# Fv design against an Actinomycetota metal-sulfur cluster assembly factor

The target is a metal-sulfur cluster assembly factor from Actinomycetota.

Target sequence: MTVVDQDDIREAMKQVDDPELGINVVDLGLLYEVRVDEGTGKVDLDMTLTSMGCPLTDQIIADVRKFVEPLDGVTAVDVNWVWDPPWGPDKMTDDGKLMMKVMGYG

Starting Fv, with VH and VL each numbered sequentially: VH: EVQLVQSGAEVKKPGSSVKVSCKASGGTISNYIISWVRQAPGQGLEWMGAIIPIIGITNYAQKFQGRVTITADESTSTAYMELSSLRSEDTAVYYCARQDLTTDYFEYWGQGTLVTVSS VL: NFMLTQPHSVSESPGKTVTISCTRSSGSSIGSYIQWYQQRPGSAPTTVIYENTKRPSGVPDRFSGSIDSSSNSASLTISGLKTEDEADYYCQSYDFFSNISIFGGGTKLTVL

Computed backbone of the complex, before any changes:
Amino acid sequence: MTVVDQDDIREAMKQVDDPELGINVVDLGLLYEVRVDEGTGKVDLDMTLTSMGCPLTDQIIADVRKFVEPLDGVTAVDVNWVWDPPWGPDKMTDDGKLMMKVMGYG
Amino acid sequence: EVQLVQSGAEVKKPGSSVKVSCKASGGTISNYIISWVRQAPGQGLEWMGAIIPIIGITNYAQKFQGRVTITADESTSTAYMELSSLRSEDTAVYYCARQDLTTDYFEYWGQGTLVTVSS
Amino acid sequence: NFMLTQPHSVSESPGKTVTISCTRSSGSSIGSYIQWYQQRPGSAPTTVIYENTKRPSGVPDRFSGSIDSSSNSASLTISGLKTEDEADYYCQSYDFFSNISIFGGGTKLTVL
Repeated sequence: MTVVDQDDIREAMKQVDDPELGINVVDLGLLYEVRVDEGTGKVDLDMTLTSMGCPLTDQIIADVRKFVEPLDGVTAVDVNWVWDPPWGPDKMTDDGKLMMKVMGYG
Repeated sequence: EVQLVQSGAEVKKPGSSVKVSCKASGGTISNYIISWVRQAPGQGLEWMGAIIPIIGITNYAQKFQGRVTITADESTSTAYMELSSLRSEDTAVYYCARQDLTTDYFEYWGQGTLVTVSS
Repeated sequence: NFMLTQPHSVSESPGKTVTISCTRSSGSSIGSYIQWYQQRPGSAPTTVIYENTKRPSGVPDRFSGSIDSSSNSASLTISGLKTEDEADYYCQSYDFFSNISIFGGGTKLTVL
């Protein structure tokens, strides 16, 4: 019996980039909640976007499945898009803010 | 305690350039953001641009693009702002300010440098 | 880029409470942190509020900041007004997409 650790899921999610910004969704603060059904191994992710009109949500979902489904104890992963609270730059980690300043805009 | 000490007041003619220095004491500039903010007489604060000295990247407000150059000398902990093609509306107090790489605010400010542009 | 709009001036009597607004222009929620700076005549600005609500060490607790997402605005509130609070007050935010800092137009506080 394998019980997937929420921290392992969050670490895997650091490989999932926002395709418009090129920064991972964890450092951007786009991953609001991780829920694991320990009886089934189903993972539910509450996620948001920097804008509601992002055309690349299918690419993000594909990457989530690519990096999370292979984890031991995971049988399925679903992304649930949420808009409350609305995303703002204050949701970013310190590393995310640094990446924004260094990589693409200065 | 960090202090930002700026060069003294300057009087300039239209069409000339000015270069203002900002020296950090009690700290470094290398892994910080150094911004330049100006204030015309009786007016508000206006951000001009910034540098991240450790990687040498600058960003400028569109209004000043092409006229402003911000540089840094890490060995002396000094940032510089040069404004060219001066006009009378460039008369202002010019401030430098230091911002941590991850925070959103200007924690330390220089004392300001008055630049007067008159014929 | 967005703009930050402040009233040109406010006034209030010593001991009373004043609130200074800062409204973000057009369409998007006020999601970036808002800072507030105090500038006394002849002096450089100093921070009184950062990250919407936090006070730097040495700033009295009669200074407070708040956010109202429904009106896309931030507020600086000063209670127990003192004559030394007479100054210009600026809100400021950072646009992480263009990497620029944006200041409000400033508010002159008169303590009558």

All structures and effects on binding described here are computed predictions, not measurements.

## VH I57Q and VL Y33H

The mutant carrying VH I57Q and VL Y33H ranks worse than the starting design, which serves as the reference. In the reference, VH I57 in CDR-H2 grazes target V102 and G106, while VL Y33 in CDR-L1 rests against target D90. The mutant cannot be placed on the target with confidence, so its contacts are unknown. The smaller histidine ring may cover D90 less well, but either change could be responsible, and neither is kept.

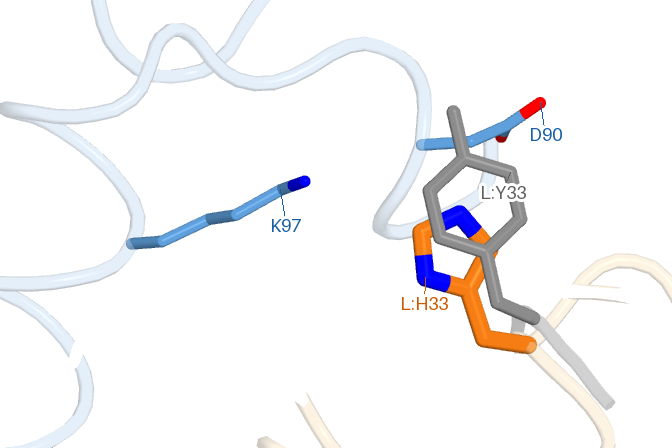
VL Y33H beside target D90 and K97, with the old side chain in gray, the new one in orange and target residues in blue. Only one of the repeated predictions is pictured each time, with dashes for its possible hydrogen bonds; the text follows the consensus of the predictions, so the two can differ.

## VH T58Y and VL F97Y

Combining VH T58Y with VL F97Y gives a poorer predicted binder than the reference. VH T58 only brushes target G106, whereas VL F97 in CDR-L3 lies against target W87 and M100. No reliable pose emerges for the mutant. Tyrosine adds a hydroxyl that could be costly to bury among these nonpolar side chains, and the extra bulk at VH 58 may also fit badly.

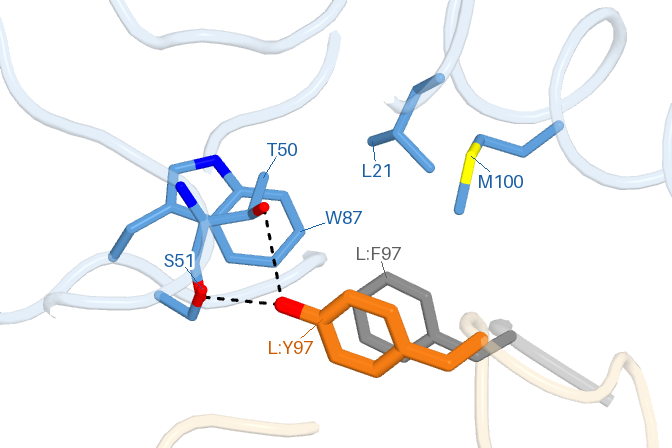
VL F97Y with target L21, T50, W87 and M100.

## VH I55W and VL G31R

VH I55W and VL G31R together are predicted to destabilize the complex. Before the changes, VH I55 makes a hydrophobic contact with target V102, and VL G31 sits at the edge of target G88, P89 and D90. Both replacements are much larger and might crowd the target, although the mutant's placement is too uncertain to show a clash. The reference stays as it is.

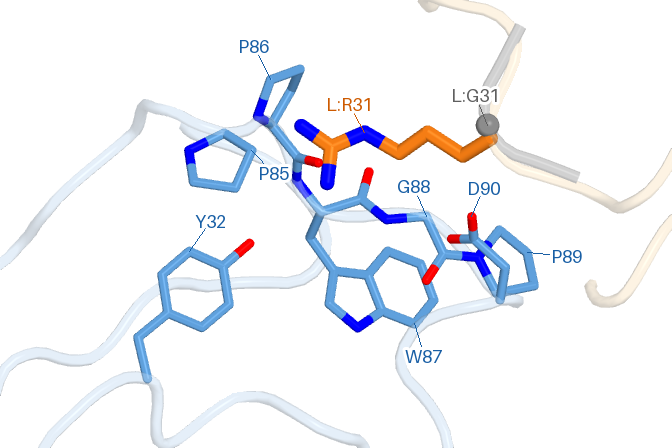
VL G31R, laid onto the reference pose, beside the target stretch from P85 to D90.

## VH I33P and VH N59T

With VH I33P and VH N59T, the design ranks lower than the reference. VH I33 in CDR-H1 normally leans on target K101, and VH N59 lightly touches target Y105. The mutant has no dependable binding geometry to compare. Proline removes a backbone NH and restricts the chain, so it could distort the support for K101, but its effect cannot be separated from that of the threonine.

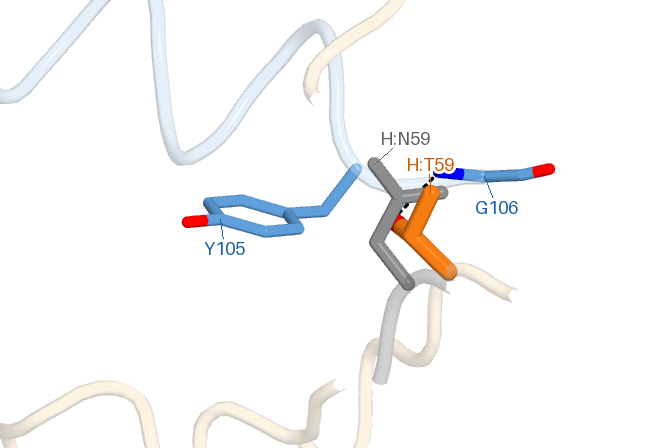
VH N59T near target Y105 and G106.

## VL S32Y and VL F96E

The VL S32Y and VL F96E mutant ranks worse and is dropped. In the reference, VL S32 contacts target P89, and the VL F96 ring nestles among target P89, M92, K97, M100 and K101. Where the new side chains sit is unresolved. The nearby lysines might seem to invite a glutamate, but their aliphatic stems, along with proline and methionine, make a largely nonpolar surface that probably suits a ring better than a charge.

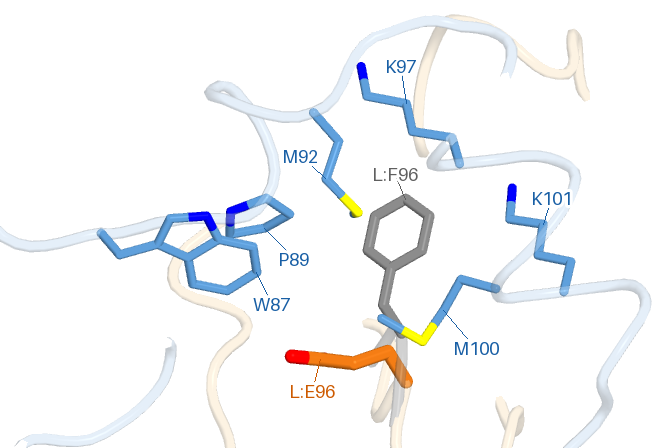
VL F96E among target P89, M92, K97, M100 and K101.

## VH N59M and VL G31N

Pairing VH N59M with VL G31N lowers the ranking relative to the reference. Both original residues make only marginal contact, VH N59 with target Y105 and VL G31 with target G88 to D90. The mutant does not settle into a trustworthy pose, and these faint contacts do not explain the loss.

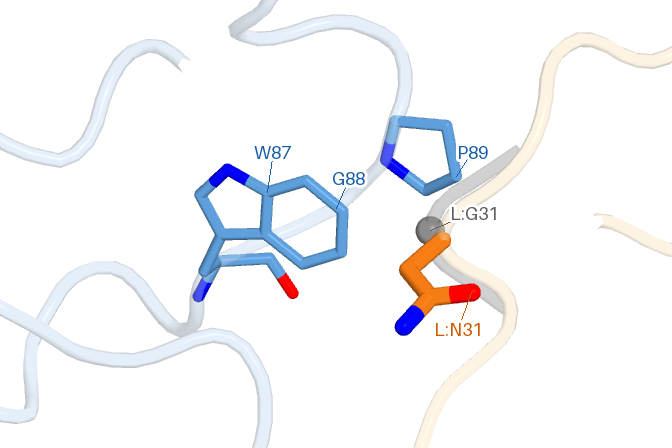
VL G31N, overlaid on the reference pose, with target W87, G88 and P89.

## VH I52W and VL S98M

The mutant with VH I52W and VL S98M is a poorer predicted binder, so the starting design remains the reference. Neither VH I52 in CDR-H2 nor VL S98 in CDR-L3 touches the target consistently, and the mutant's orientation is uncertain. Contacts therefore offer no explanation, though larger side chains could disturb neighboring loops.

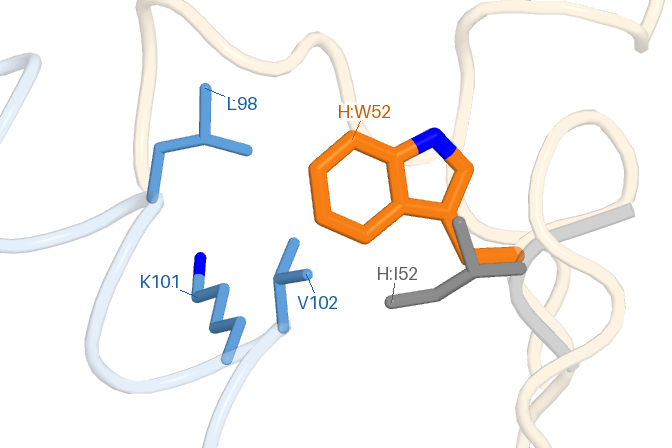
VH I52W, superposed on the reference pose, near target L98, K101 and V102.

## VH I33D and VH L101Y

Introducing VH I33D and VH L101Y is predicted to destabilize the complex. In the reference, VH I33 lies against target K101, while VH L101 in CDR-H3 meets target L98 and hydrogen-bonds to target K101 through its backbone. Aspartate could in principle pair with that lysine, but there is no credible mutant pose to support this. Losing the nonpolar isoleucine surface, or shifting CDR-H3 with a bulky ring, may outweigh any attraction.

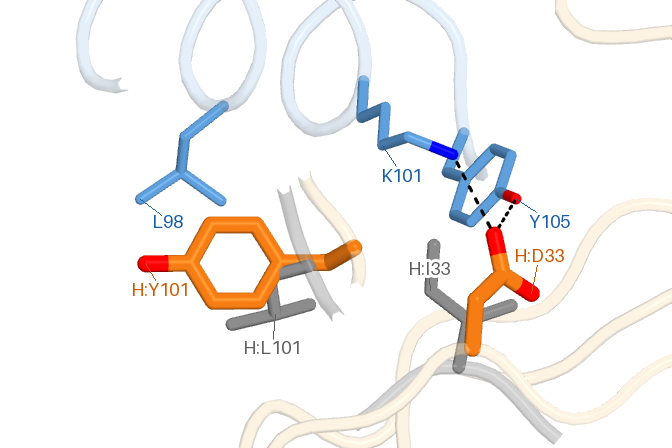
VH L101Y and VH I33D with target L98, K101 and Y105.

## VL S32Y and VL F96Y

The VL S32Y and VL F96Y mutant ranks far better and becomes the reference, carrying both changes forward. VL Y32 contacts target P89 as the serine does, and VL Y96 retains the phenylalanine's partners, target P89, M92, K97, M100 and K101. The new contacts appear elsewhere in CDR-L1: VL I30 now rests on target P86, and VL G31 forms a backbone-to-backbone hydrogen bond with target D90.

A ring at VL 32 may stack on the proline and help seat the loop, while tyrosine at VL 96 preserves aromatic packing and adds a polar tip. Since VL S32Y also appears alongside VL F96E, tyrosine is clearly preferred to glutamate at VL 96. How the gain over the start divides between the two tyrosines is not established.

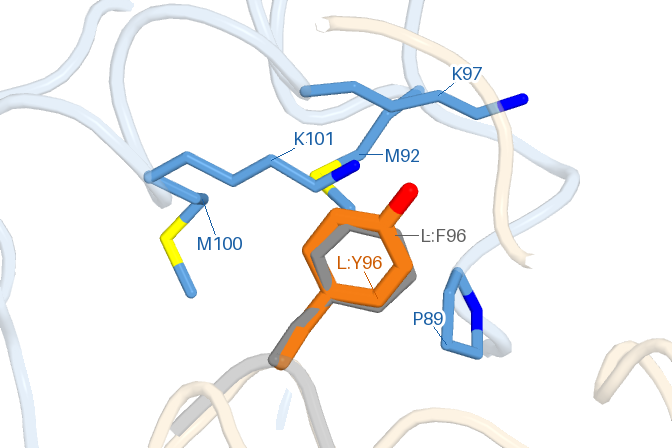
VL F96Y among target P89, M92, K97, M100 and K101.

## VL G31F and VL F97T

Against the new reference, VL G31F with VL F97T ranks far worse. VL G31 supplies the backbone hydrogen bond to target D90, and VL F97 in this reference fills a patch formed by target L21, T50, W87 and M100. The mutant cannot be positioned reliably. Threonine is probably too small to cover that patch, and a ring in place of glycine may keep the backbones apart.

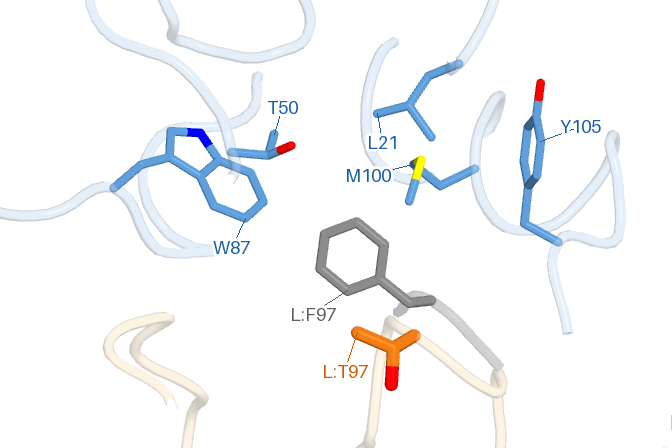
VL F97T, laid onto the reference pose, with target L21, T50, W87 and M100.

## VL Y94W and VL Y96F

VL Y94W plus VL Y96F yields a much poorer predicted binder. In the reference, both tyrosines touch target K101, and VL Y96 also reaches target P89, M92, K97 and M100. No convincing complex is modelled for the mutant. Tryptophan may be too wide for the space beside K101, and the return to phenylalanine removes a possibly useful hydroxyl. Both tyrosines stay.

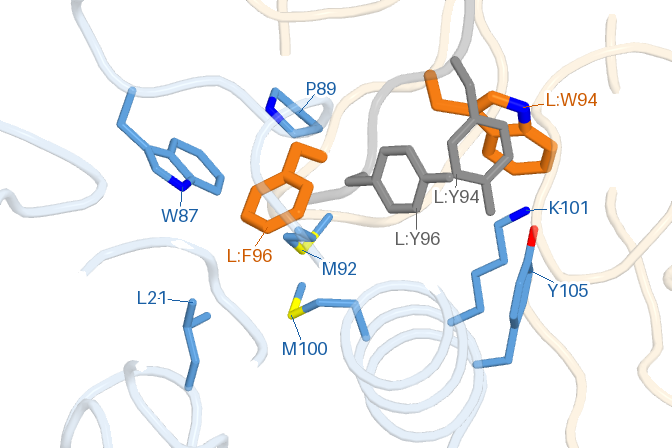
VL Y96F and VL Y94W with target residues including P89, M92, M100 and K101.

## VL G31E and VL S98R

The mutant combining VL G31E and VL S98R ranks lower than the reference. VL E31 lacks the glycine's backbone hydrogen bond to target D90 and merely skims target P86 to P89, while VL I30 loses its contact with P86. VL R98, like the serine, finds no steady partner. VL N99 gains a contact with target G104, but that apparently does not offset the looser CDR-L1. The pattern suggests that glycine lets this loop approach closely.

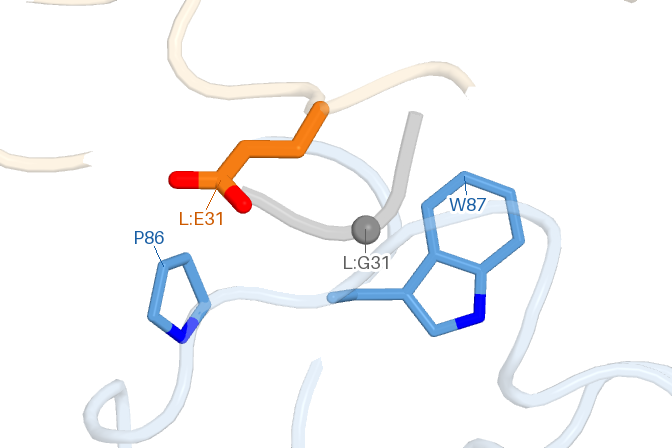
VL G31E near target P86 and W87, with the reference binder laid onto the mutant's pose.

## VH I55V and VH I57K

VH I55V and VH I57K are together predicted to stabilize the complex, and this mutant takes over as the reference. The shorter VH V55 only grazes target V102, against which the isoleucine sits firmly, and VH I52 now meets V102 instead. VH K57 exchanges a faint contact with V102 for packing against target Y105.

Lysine's long methylene chain can lie along an aromatic ring while leaving its charge exposed, which the shorter glutamine tried earlier may do less well. Valine may in turn give CDR-H2 room to settle. Neither change is tested alone, so the credit belongs to the pair.

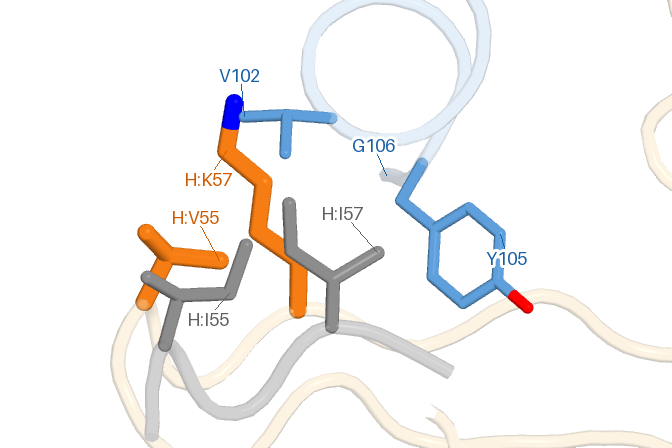
VH I57K and VH I55V with target V102, Y105 and G106.

## VH I51F and VL Y96F

With VH I51F and VL Y96F, the design ranks far lower than the updated reference. Contacts at the changed positions look the same: VH 51 still brushes target Y105, and VL F96 keeps the tyrosine's partners. Elsewhere, VH I33 loses target K101, VH I52 loses target V102 and VL I30 loses target P86. In exchange, VH D104 forms a salt bridge with target K101, VH K57 reaches target G106 and VL Y32 reaches target D90.

A new salt bridge thus does not guarantee a better ranking. The scattered losses suggest a shift of the whole Fv, which either change could cause.

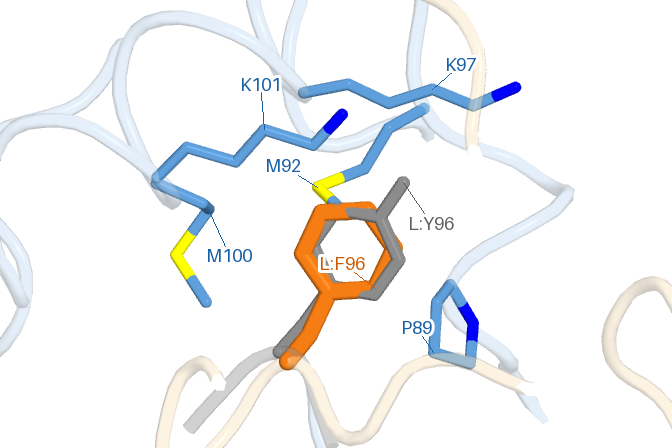
VL Y96F among target P89, M92, K97, M100 and K101.

## VH N59R and VL Y96Q

The VH N59R and VL Y96Q mutant is a far poorer predicted binder than the reference. VH R59 lies against target Y105, as the asparagine does in this reference. VL Q96, however, keeps only target P89 and gives up M92, K97, M100 and K101, while VL F97 loses target T50. New contacts from VH K57 to target G104's neighbor region, at G106, and from VL N99 to target G104 do not rescue the design. Loss of the ring at VL 96 is the likeliest cause, although the arginine may contribute.

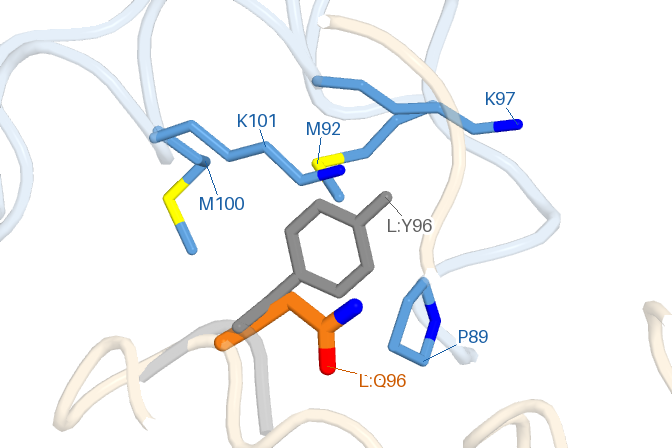
VL Y96Q with target P89, M92, K97, M100 and K101.

## VH I55V and I57K with VL S32Y and F96Y

The best design overall carries VH I55V, VH I57K, VL S32Y and VL F96Y. It ranks far better than the start, and its interface is predicted with confidence.

Final sequence: VH: EVQLVQSGAEVKKPGSSVKVSCKASGGTISNYIISWVRQAPGQGLEWMGAIIPIVGKTNYAQKFQGRVTITADESTSTAYMELSSLRSEDTAVYYCARQDLTTDYFEYWGQGTLVTVSS VL: NFMLTQPHSVSESPGKTVTISCTRSSGSSIGYYIQWYQQRPGSAPTTVIYENTKRPSGVPDRFSGSIDSSSNSASLTISGLKTEDEADYYCQSYDYFSNISIFGGGTKLTVL

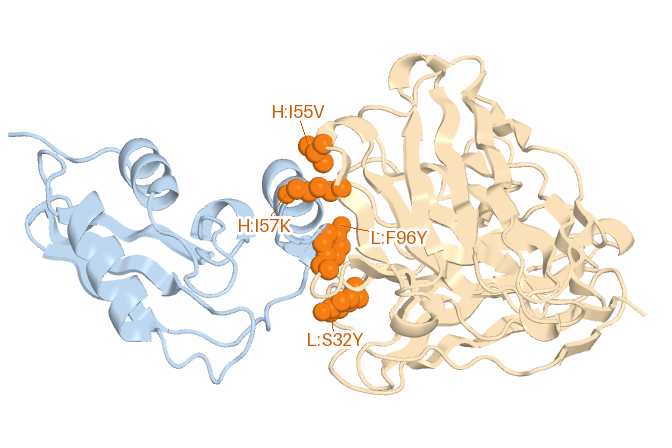
The final complex, with the target in pale blue, the binder in pale orange and side chains that differ from the start as orange spheres.

## What the predictions favor against this target

The predictions favor aromatic residues in CDR-L3: tyrosine at VL 96 against target P89, M92, K97, M100 and K101, and phenylalanine at VL 97 against target L21, T50, W87 and M100. Next to them, VL N99 hydrogen-bonds to the backbone of target M100. In CDR-L1, the preferred arrangement puts VL I30 on target P86 and VL Y32 on target P89, with glycine at VL 31 bonding to the backbone of target D90.

Target K101 is held by packing from VH I33, VL Y94 and VL Y96 and by hydrogen bonds from the backbones of VH L101 and T103. CDR-H2 covers the target's C-terminal end. VH A50, I52, K57 and N59 surround target Y105, VH I52 also meets target V102, and the VH T58 backbone bonds to target G106. A modest side chain at VH 55, paired with lysine at VH 57, suits this region.

The predictions argue against removing the ring at VL 96 or 97, adding a side chain at VL 31, placing acids at VH 33 or VL 96 to court the target's lysines, and putting tryptophan at VH 52, VH 55 or VL 94. Every mutant contains two changes, so these preferences are mostly inferences, firmest at VL 31 and VL 96, where several mutants agree.